# Fitting a nanobody to a greasy patch on a DUF3368 protein

A patch of exposed leucine, isoleucine and phenylalanine, bordered by charged residues, poses two problems. A binder must cover the oily side chains closely, and it must accommodate charges that are costly to strip of water. The site studied here, on a DUF3368 domain-containing protein from Chloroflexota, was of this kind. All structures and binding outcomes below were computed, and none was measured in an experiment.

Target sequence: MRVGPVIANNTPLVAYWSISRLDILQTLFEEILIPPAIRDEFLASIPLDRFQSLLIAPWIKVVPLARPSAVDAFAGLDRGEAEVIALAQVQEARLVLLDERRARRYATRMSLPVSGTLGVLLLAKQEGLIEAVKPLMSGLIDSGLYVHRDLVDRITLLAGE

Starting nanobody: EVQLVESGGGLVRAGGSLRLSCAASLRTSSNVIIIMGWFRQDPGKEREFVAAIRWSSGETSYPDSVKGRFTISKDNARNAVYLQMNNLKPEDTAVYYCAVFYYDKDSGEEDFYWGQGTQVTVSS

Predicted structure:
């Protein structure tokens, strides 16, 4: 079994935060590392009317890159995605939470295991933390997660629902 | 530690106006994220969001209950925010709390602070 950290992009953090289910990430992964650019994106992307709930969970750690220029290797990615992949490479992450296709492609080429926001639901069901993926998936979509219909159908099928 | 000093509360007749002030002991820079705002609370109820402003951009947010009547603004020189409350209604009566979220990108330090509150009473 791989022993490196789990590293997350912004989308899964915002998604689970929006439905008040960060507990799923905590139970599955115990600790998540994020680069500073992801903390910046999170704080920039959430609604201001919920700013009372912004304090970072103690099990999410912000870890700066030792070599910030490492992100220059990832043409076409935004800063947050580039930092996620760079940090995952240096830390030898056991899993990287990424949704965007190009970012996932970079991570896969570097032999980094990848899962997305909806793939986390599938993992949570497999681990017995939730009984069904459909209700939570609907909640994530209702909270603003953009998901292609084909992915929804695939996750539902893989979950046996 | 951030200190918040609120002022401007008081008694006003329905239809009137009040302006709340909140001065913060903050050091502002390009590497610090600051969101400031106001909440209010009636006895026996939970705090209700009233207004917020993102310090860097001036972006604001309000619930429907106060939109169009309340305006939040900032004063960079004084590290202060103001809540202009117009066309006040008896249901606006509450203790109003200033709040700030603060994140220093360089140190990674982040915190959330409440003010002590200031009473606003709107008589009919």
């Amino acid at each position: 079994m791989r022993v490196g950290p789990v590293i997350a992009n912004n989308t899964p953090l915002v998604a689970y935060w929006s439905i008040s289910r960060l507990d799923i990430l905590q139970t599955l992964f115990e600790e998540i590392l994020i680069p500073p650019a992801i903390r910046d994106e999170f704080l920039a992307s959430i609604p201001l009317d919920r700013f009372q709930s912004l304090l970072i969970a103690p099990w999410i750690k912000v870890v700066p890159l030792a070599r910030p220029s490492a992100v220059d290797a990832f043409a076409g990615l935004d800063r947050g995605e580039a930092e996620v992949i760079a940090l995952a490479q240096v830390q030898e992450a056991r899993l990287v939470l990424l949704d965007e296709r190009r970012a996932r492609r970079y991570a896969t080429r570097m032999s980094l295991p990848v899962s997305g926001t909806l793939g986390v639901l599938l993992l949570a069901k497999q681990e017995g933390l939730i009984e069904a993926v459909k209700p939570l998936m609907s909640g994530l979509i209702d909270s603003g997660l953009y998901v292609h219909r084909d992915l929804v159908d695939r996750i539902t099928l893989l979950a046996g629902e | 530690e951030v200190q918040l000093v609120e002022s401007g509360g008081g008694l006003v007749r329905a239809g009137g106006s009040l302006r709340l002030s909140c001065a913060a002991s903050l050091r502002t820079s390009s590497n610090v994220i600051i969101i400031m705002g106001w909440f209010r609370q009636d006895p026996g109820k939970e705090r209700e969001f009233v207004a917020a402003i993102r310090w860097s951009s001036g972006e604001t947010s309000y619930p429907d209950s106060v939109k169009g009547r309340f305006t939040i603004s900032k004063d960079n020189a004084r590290n202060a925010v103001y809540l202009q409350m117009n066309n006040l209604k008896p249901e606006d009566t509450a203790v109003y709390y200033c709040a700030v979220f603060y994140y220093d990108k360089d140190s990674g330090e982040e915190d959330f602070y409440w003010g002590q509150g200031t009473q606003v009473t709107v008589s009919s």

Residues are numbered sequentially along each chain, without an antibody numbering scheme. Each mutant was made from the baseline, the best design up to that point, and compared with it.

## 1. Positions 35, 59 and 110

The first mutant had aspartate in place of Ile35, arginine in place of Glu59 and proline in place of Glu110. Ile35, in CDR1, had rested on target Leu48 and Phe51, and Glu59, in CDR2, on Leu48. Glu110, in CDR3, had formed a salt bridge with target Arg39 and both touched Ile56 and hydrogen-bonded to its backbone.

The result was a large loss of predicted affinity, with no reliable binding pose. A charge among oily residues or a proline-stiffened loop could have been responsible.

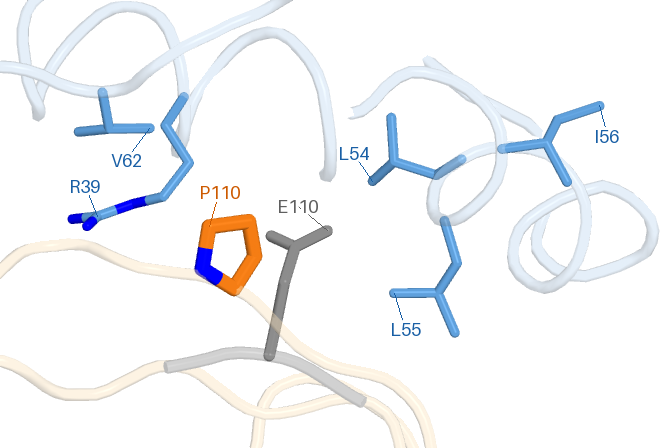
Proline (new, orange) in place of Glu110 (old, gray), with target residues in blue, including Arg39 and Ile56. Only one of the repeated predictions is pictured each time, with dashes for its possible hydrogen bonds; the text follows the consensus of the predictions, so the two can differ.

## 2. Positions 33 and 111

Valine went in place of Ile33, a CDR1 residue lying against target Leu43, and tyrosine in place of Asp111, a CDR3 residue that grazed target Leu55.

This mutant was predicted to associate far less readily than the baseline, and its placement was uncertain. Valine may have had too little reach, or tyrosine too much bulk.

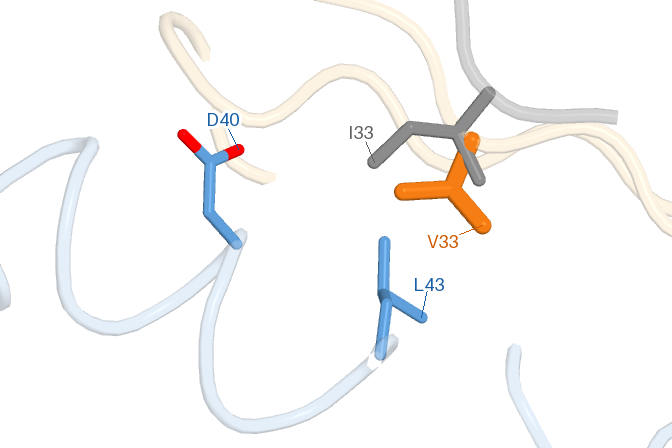
Valine in place of Ile33, overlaid on the baseline pose near target Asp40 and Leu43.

## 3. Positions 35, 111 and 112

This mutant carried threonine in place of Ile35, proline in place of Asp111 and asparagine in place of Phe112. Ile35 had covered target Leu48 and Phe51, Asp111 had brushed Leu55, and Phe112, in CDR3, had leaned on Phe51, Gln52 and Leu55.

Modelled binding was greatly diminished, and no dependable pose emerged. Making Phe51's partners smaller and more polar plausibly uncovered it, though proline may also have distorted CDR3.

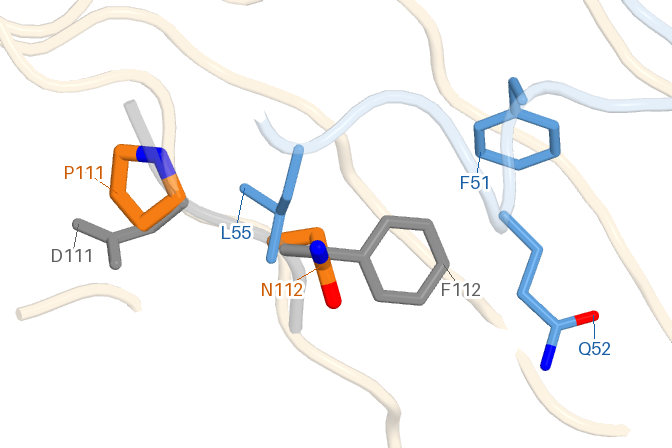
Asparagine in place of Phe112 and proline in place of Asp111, overlaid on the baseline pose near target Phe51, Gln52 and Leu55.

## 4. Positions 35, 37 and 60

Valine stood in place of Ile35, phenylalanine in place of Gly37 and glutamate in place of Thr60. Ile35 had contacted target Leu48 and Phe51, while Gly37 in CDR1 had only skimmed Phe51, and Thr60 in CDR2 only Leu48.

Predicted affinity fell steeply, leaving the complex poorly defined. A ring where glycine had been may have crowded Phe51, but the replacements could not be judged separately.

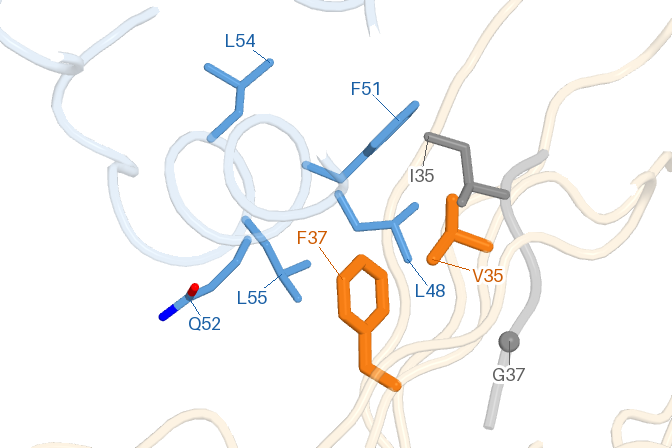
Valine in place of Ile35 and phenylalanine in place of Gly37, with target residues including Leu48 and Phe51.

## 5. Position 61

Aspartate went in place of Ser61, a CDR2 residue nestled against target Leu48.

The mutant was expected to bind much less readily than the baseline and had no trustworthy pose. Aspartate is larger than serine and charged, probably a poor match for a close approach to leucine, particularly with target Asp49 nearby.

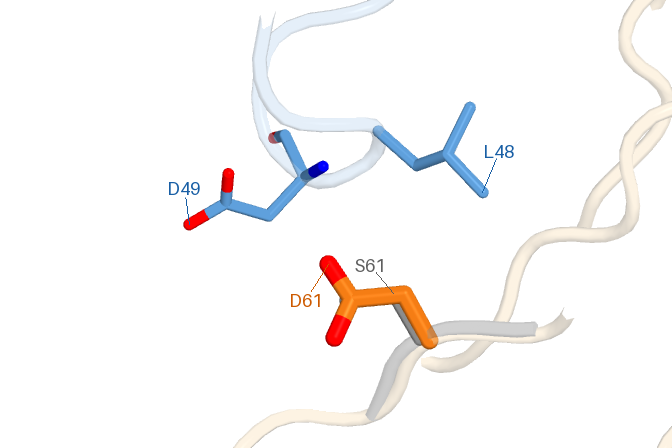
Aspartate in place of Ser61, overlaid on the baseline pose near target Leu48 and Asp49.

## 6. Position 52

Proline was put in place of Ala52, whose methyl group in CDR2 had met target Phe51.

Computed binding was sharply reduced, without a settled pose. Proline lacks a backbone amide hydrogen and restricts the chain, so it may have disturbed the surface supporting Phe51.

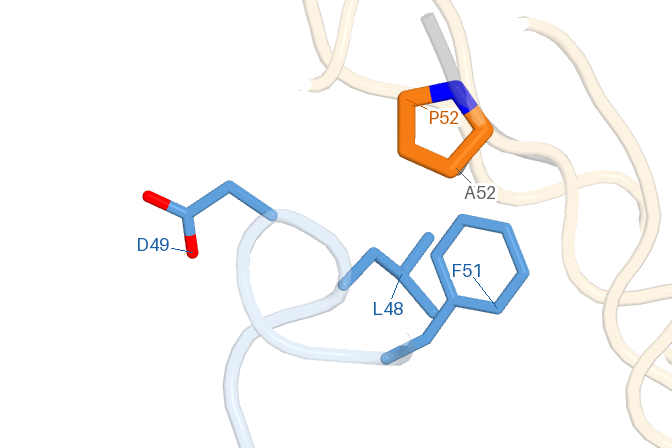
Proline in place of Ala52, overlaid on the baseline pose near target Leu48, Asp49 and Phe51.

## 7. Positions 101 and 111

Arginine in place of Phe101 came with isoleucine in place of Asp111. Phe101, in CDR3, had lain across target Leu43, Leu54 and Leu55, the last of which Asp111 touched lightly.

A large affinity loss was predicted, and the nanobody could not be positioned with confidence. Burying arginine's charge among leucines was a likely cost, although isoleucine may have contributed.

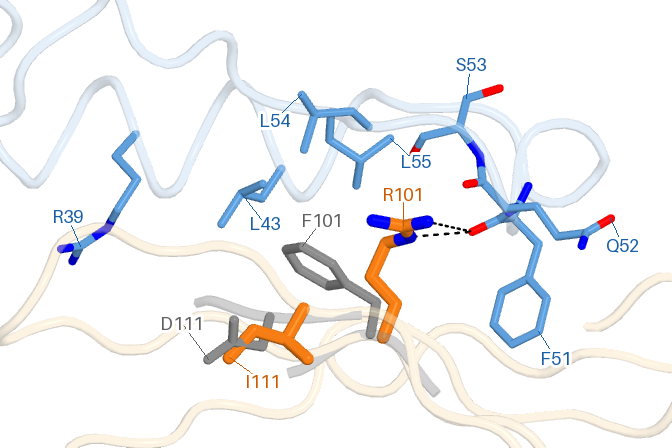
Arginine in place of Phe101 and isoleucine in place of Asp111, with target residues including Leu43, Leu54 and Leu55.

## 8. Position 35

The only replacement was leucine in place of Ile35, the neighbor of target Leu48 and Phe51.

Predicted association was far weaker than the baseline's, with no reliable pose. Leucine matches isoleucine in size and oiliness but branches farther from the backbone, suggesting that exact shape mattered. That would also fit the earlier mutants with aspartate, threonine or valine here.

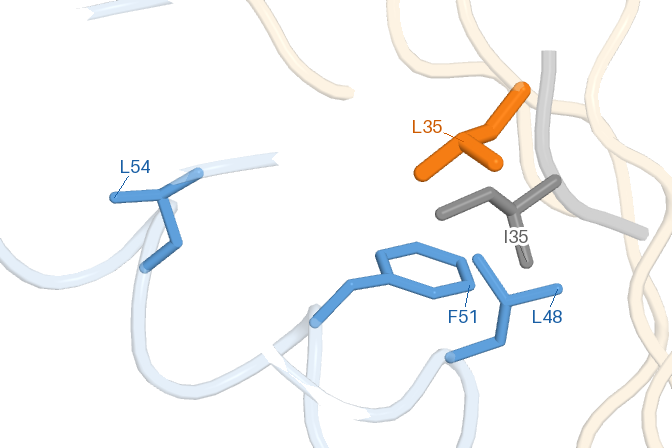
Leucine in place of Ile35, with target Leu48, Phe51 and Leu54.

## 9. Position 37

Serine went in place of Gly37, which had made glancing contact with target Phe51.

Modelled binding was heavily diminished, and the pose was uncertain. Together with the phenylalanine mutant, this suggested little room for a side chain here. A faint contact need not mean free space.

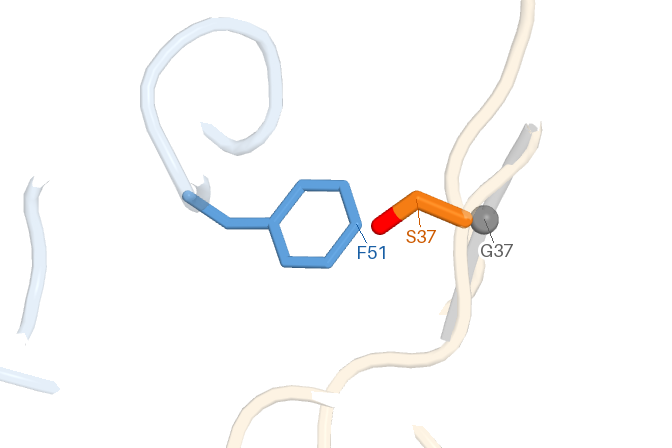
Serine in place of Gly37, overlaid on the baseline pose near target Phe51.

## 10. Positions 99 and 110

This mutant had leucine in place of Ala99 and glutamine in place of Glu110. Ala99, in CDR3, had supported target Phe51, while Glu110 had paired with Arg39 and held Ile56.

Predicted affinity dropped far below the baseline, and no credible pose was found. Leucine may have filled space that Phe51 needed, while glutamine could not form a salt bridge. Their effects were not separated.

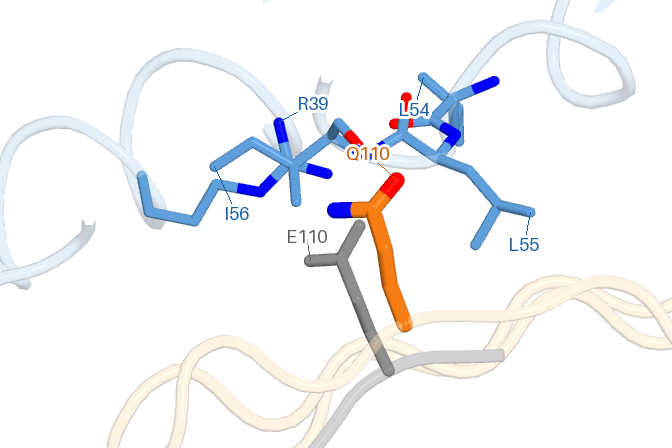
Glutamine in place of Glu110, overlaid on the baseline pose near target Arg39, Leu55 and Ile56.

## 11. Position 105

Arginine was put in place of Lys105, a CDR3 residue that lay against target Asp40 and formed a salt bridge with it.

This mutant was predicted to associate more readily and became the baseline. Arg105 kept the same contacts, so they did not explain the difference. Its flat guanidinium group may simply have paired better with the carboxylate.

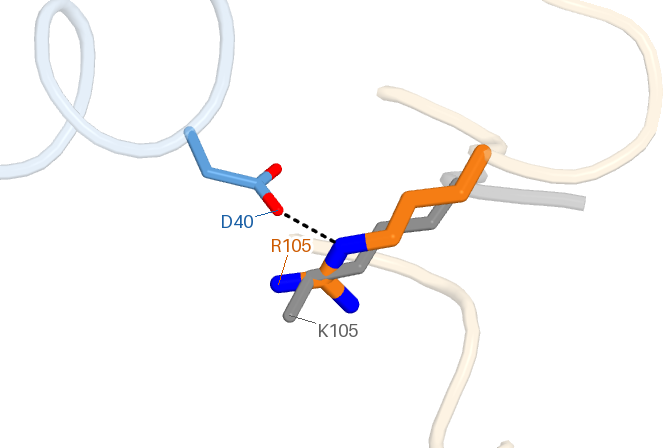
Arginine in place of Lys105, with target Asp40.

## 12. Positions 109 and 111

Glutamine went in place of Glu109, a CDR3 residue with no consistent target contact, and serine in place of Asp111, which grazed target Leu55.

Computed binding was enhanced, and both replacements were carried forward alongside Arg105. Gln109 still had no regular partner, Ser111 still grazed Leu55, and Arg105 lost its packing against target Asp40. These contacts did not account for the gain, though shedding negative charge beside an oily surface may have helped.

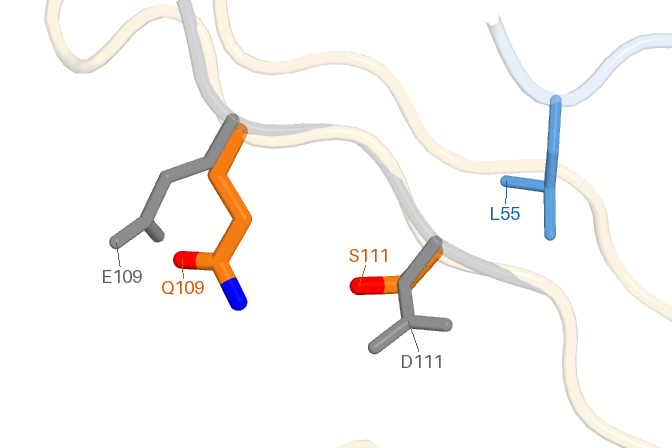
Serine in place of Asp111 and glutamine in place of Glu109, with target Leu55.

## 13. Position 110

Alanine stood in place of Glu110, the salt-bridge partner of target Arg39, which also touched Ile56 and hydrogen-bonded to its backbone.

Predicted affinity declined, so the baseline stayed. Ala110 lost those interactions and only brushed target Leu55. Binder Phe101 and Phe112 both left Leu55, although Phe101 gained target Phe51 and binder Tyr103 gained Ile56. Binder Arg105 came close to the like-charged target Arg39. In this setting, the loop apparently shifted without making up for the lost anchor.

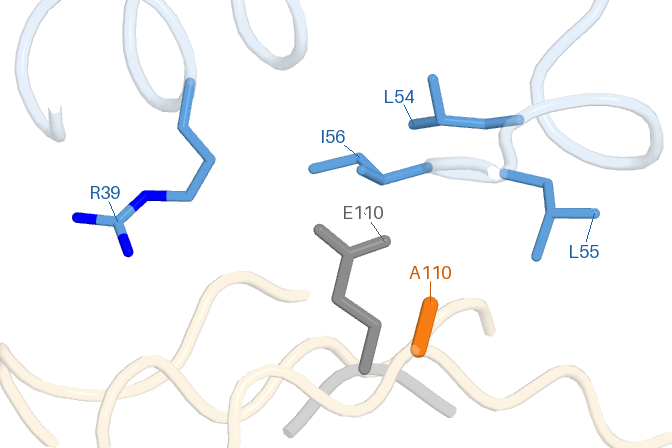
Alanine in place of Glu110, with target Arg39, Leu54, Leu55 and Ile56.

## 14. Positions 101, 106 and 110

This mutant combined glycine in place of Phe101, alanine in place of Asp106 and alanine in place of Glu110. Phe101 had covered target Leu43, Leu54 and Leu55. Asp106, in CDR3, had no lasting target contact, and Glu110 had held Arg39 and Ile56.

It was predicted to associate far more readily, and all three replacements entered the baseline. Gly101 only skimmed target Phe51 and Leu54, and Ala106 had no steady partner. Ala110 now sat against Leu55 and Ile56, with a backbone-to-backbone hydrogen bond to Ile56.

Binder Ile34 reached target Leu43 and Leu54, and binder Ile35 reached Ile46. Meanwhile binder Ile33 left Leu43, and framework residues Phe39 and Phe49 left target Gln52 and Phe51, respectively. Removing the ring at 101 may have let CDR1 and CDR3 settle closer. Since Ala110 alone had lowered predicted affinity, the gain depended on Gly101, Ala106 or both.

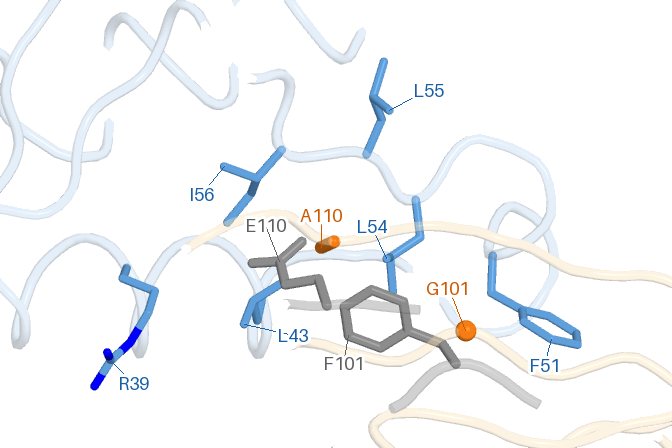
Alanine in place of Glu110 and glycine in place of Phe101, with target residues including Leu43, Leu54, Leu55 and Ile56.

## 15. Position 61

Valine went in place of Ser61, which still rested against target Leu48.

Modelled binding was severely diminished, with no dependable pose, and the baseline was kept. Oily valine had fared poorly here just as charged aspartate had, suggesting that limited space was the shared problem.

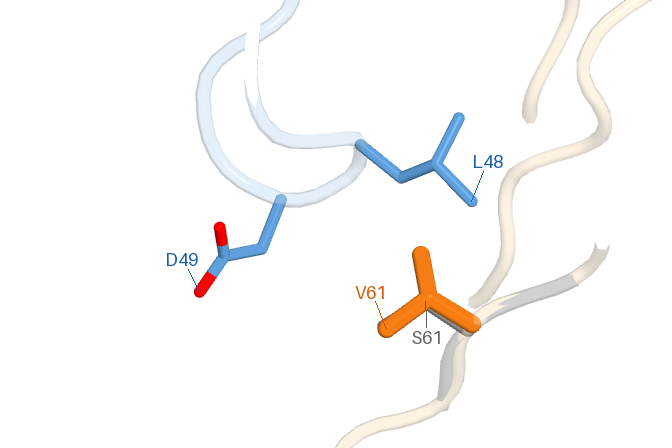
Valine in place of Ser61, overlaid on the baseline pose near target Leu48 and Asp49.

## What this target wants from a binder

The best design was mutant 14, carrying Gly101, Arg105, Ala106, Gln109, Ala110 and Ser111. Its predicted binding was far better than that of the starting nanobody, and its interface was modelled with confidence.

Final nanobody: EVQLVESGGGLVRAGGSLRLSCAASLRTSSNVIIIMGWFRQDPGKEREFVAAIRWSSGETSYPDSVKGRFTISKDNARNAVYLQMNNLKPEDTAVYYCAVGYYDRASGQASFYWGQGTQVTVSS

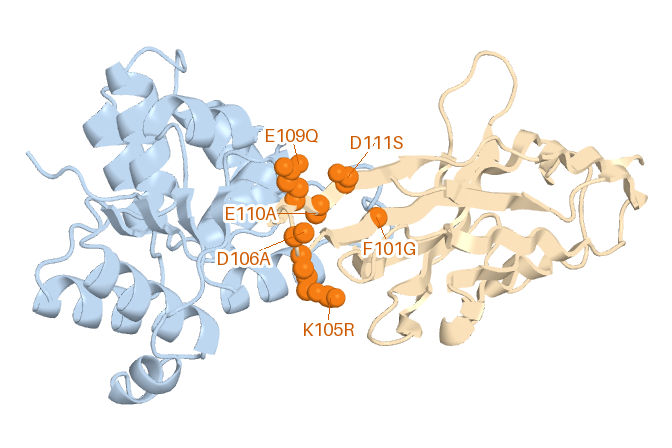
The final complex, with the target pale blue, the binder pale orange and side chains that differ from the start as orange spheres.

The predictions favored a closely shaped, mostly nonpolar cradle for target Leu48 and Phe51. It combined isoleucine at binder position 35, aromatic residues at 39, 49 and 112, and small residues at 37, 52, 61 and 99. Binder Arg54 and Glu59 also covered Leu48, with Arg54 hydrogen-bonding to the backbone of target Leu43 and Ile46. Framework Trp114 met target Gln52.

Farther along the site, binder Ile34 covered target Leu43 and Leu54, while Tyr103 lay against Arg39, Leu43 and Ile56 and hydrogen-bonded to Arg39. The predictions favored a less bulky, less acidic CDR3, with Ala110 against target Leu55 and Ile56 and Gln109 against Pro58. Arginine was preferred to lysine at 105, although its salt bridge was not among the final contacts.

The predictions argued against reshaping Ile35, enlarging Gly37 or Ser61, placing proline at 52, or trimming Glu110 to alanine on its own. Even added oiliness was disfavored where space seemed tight.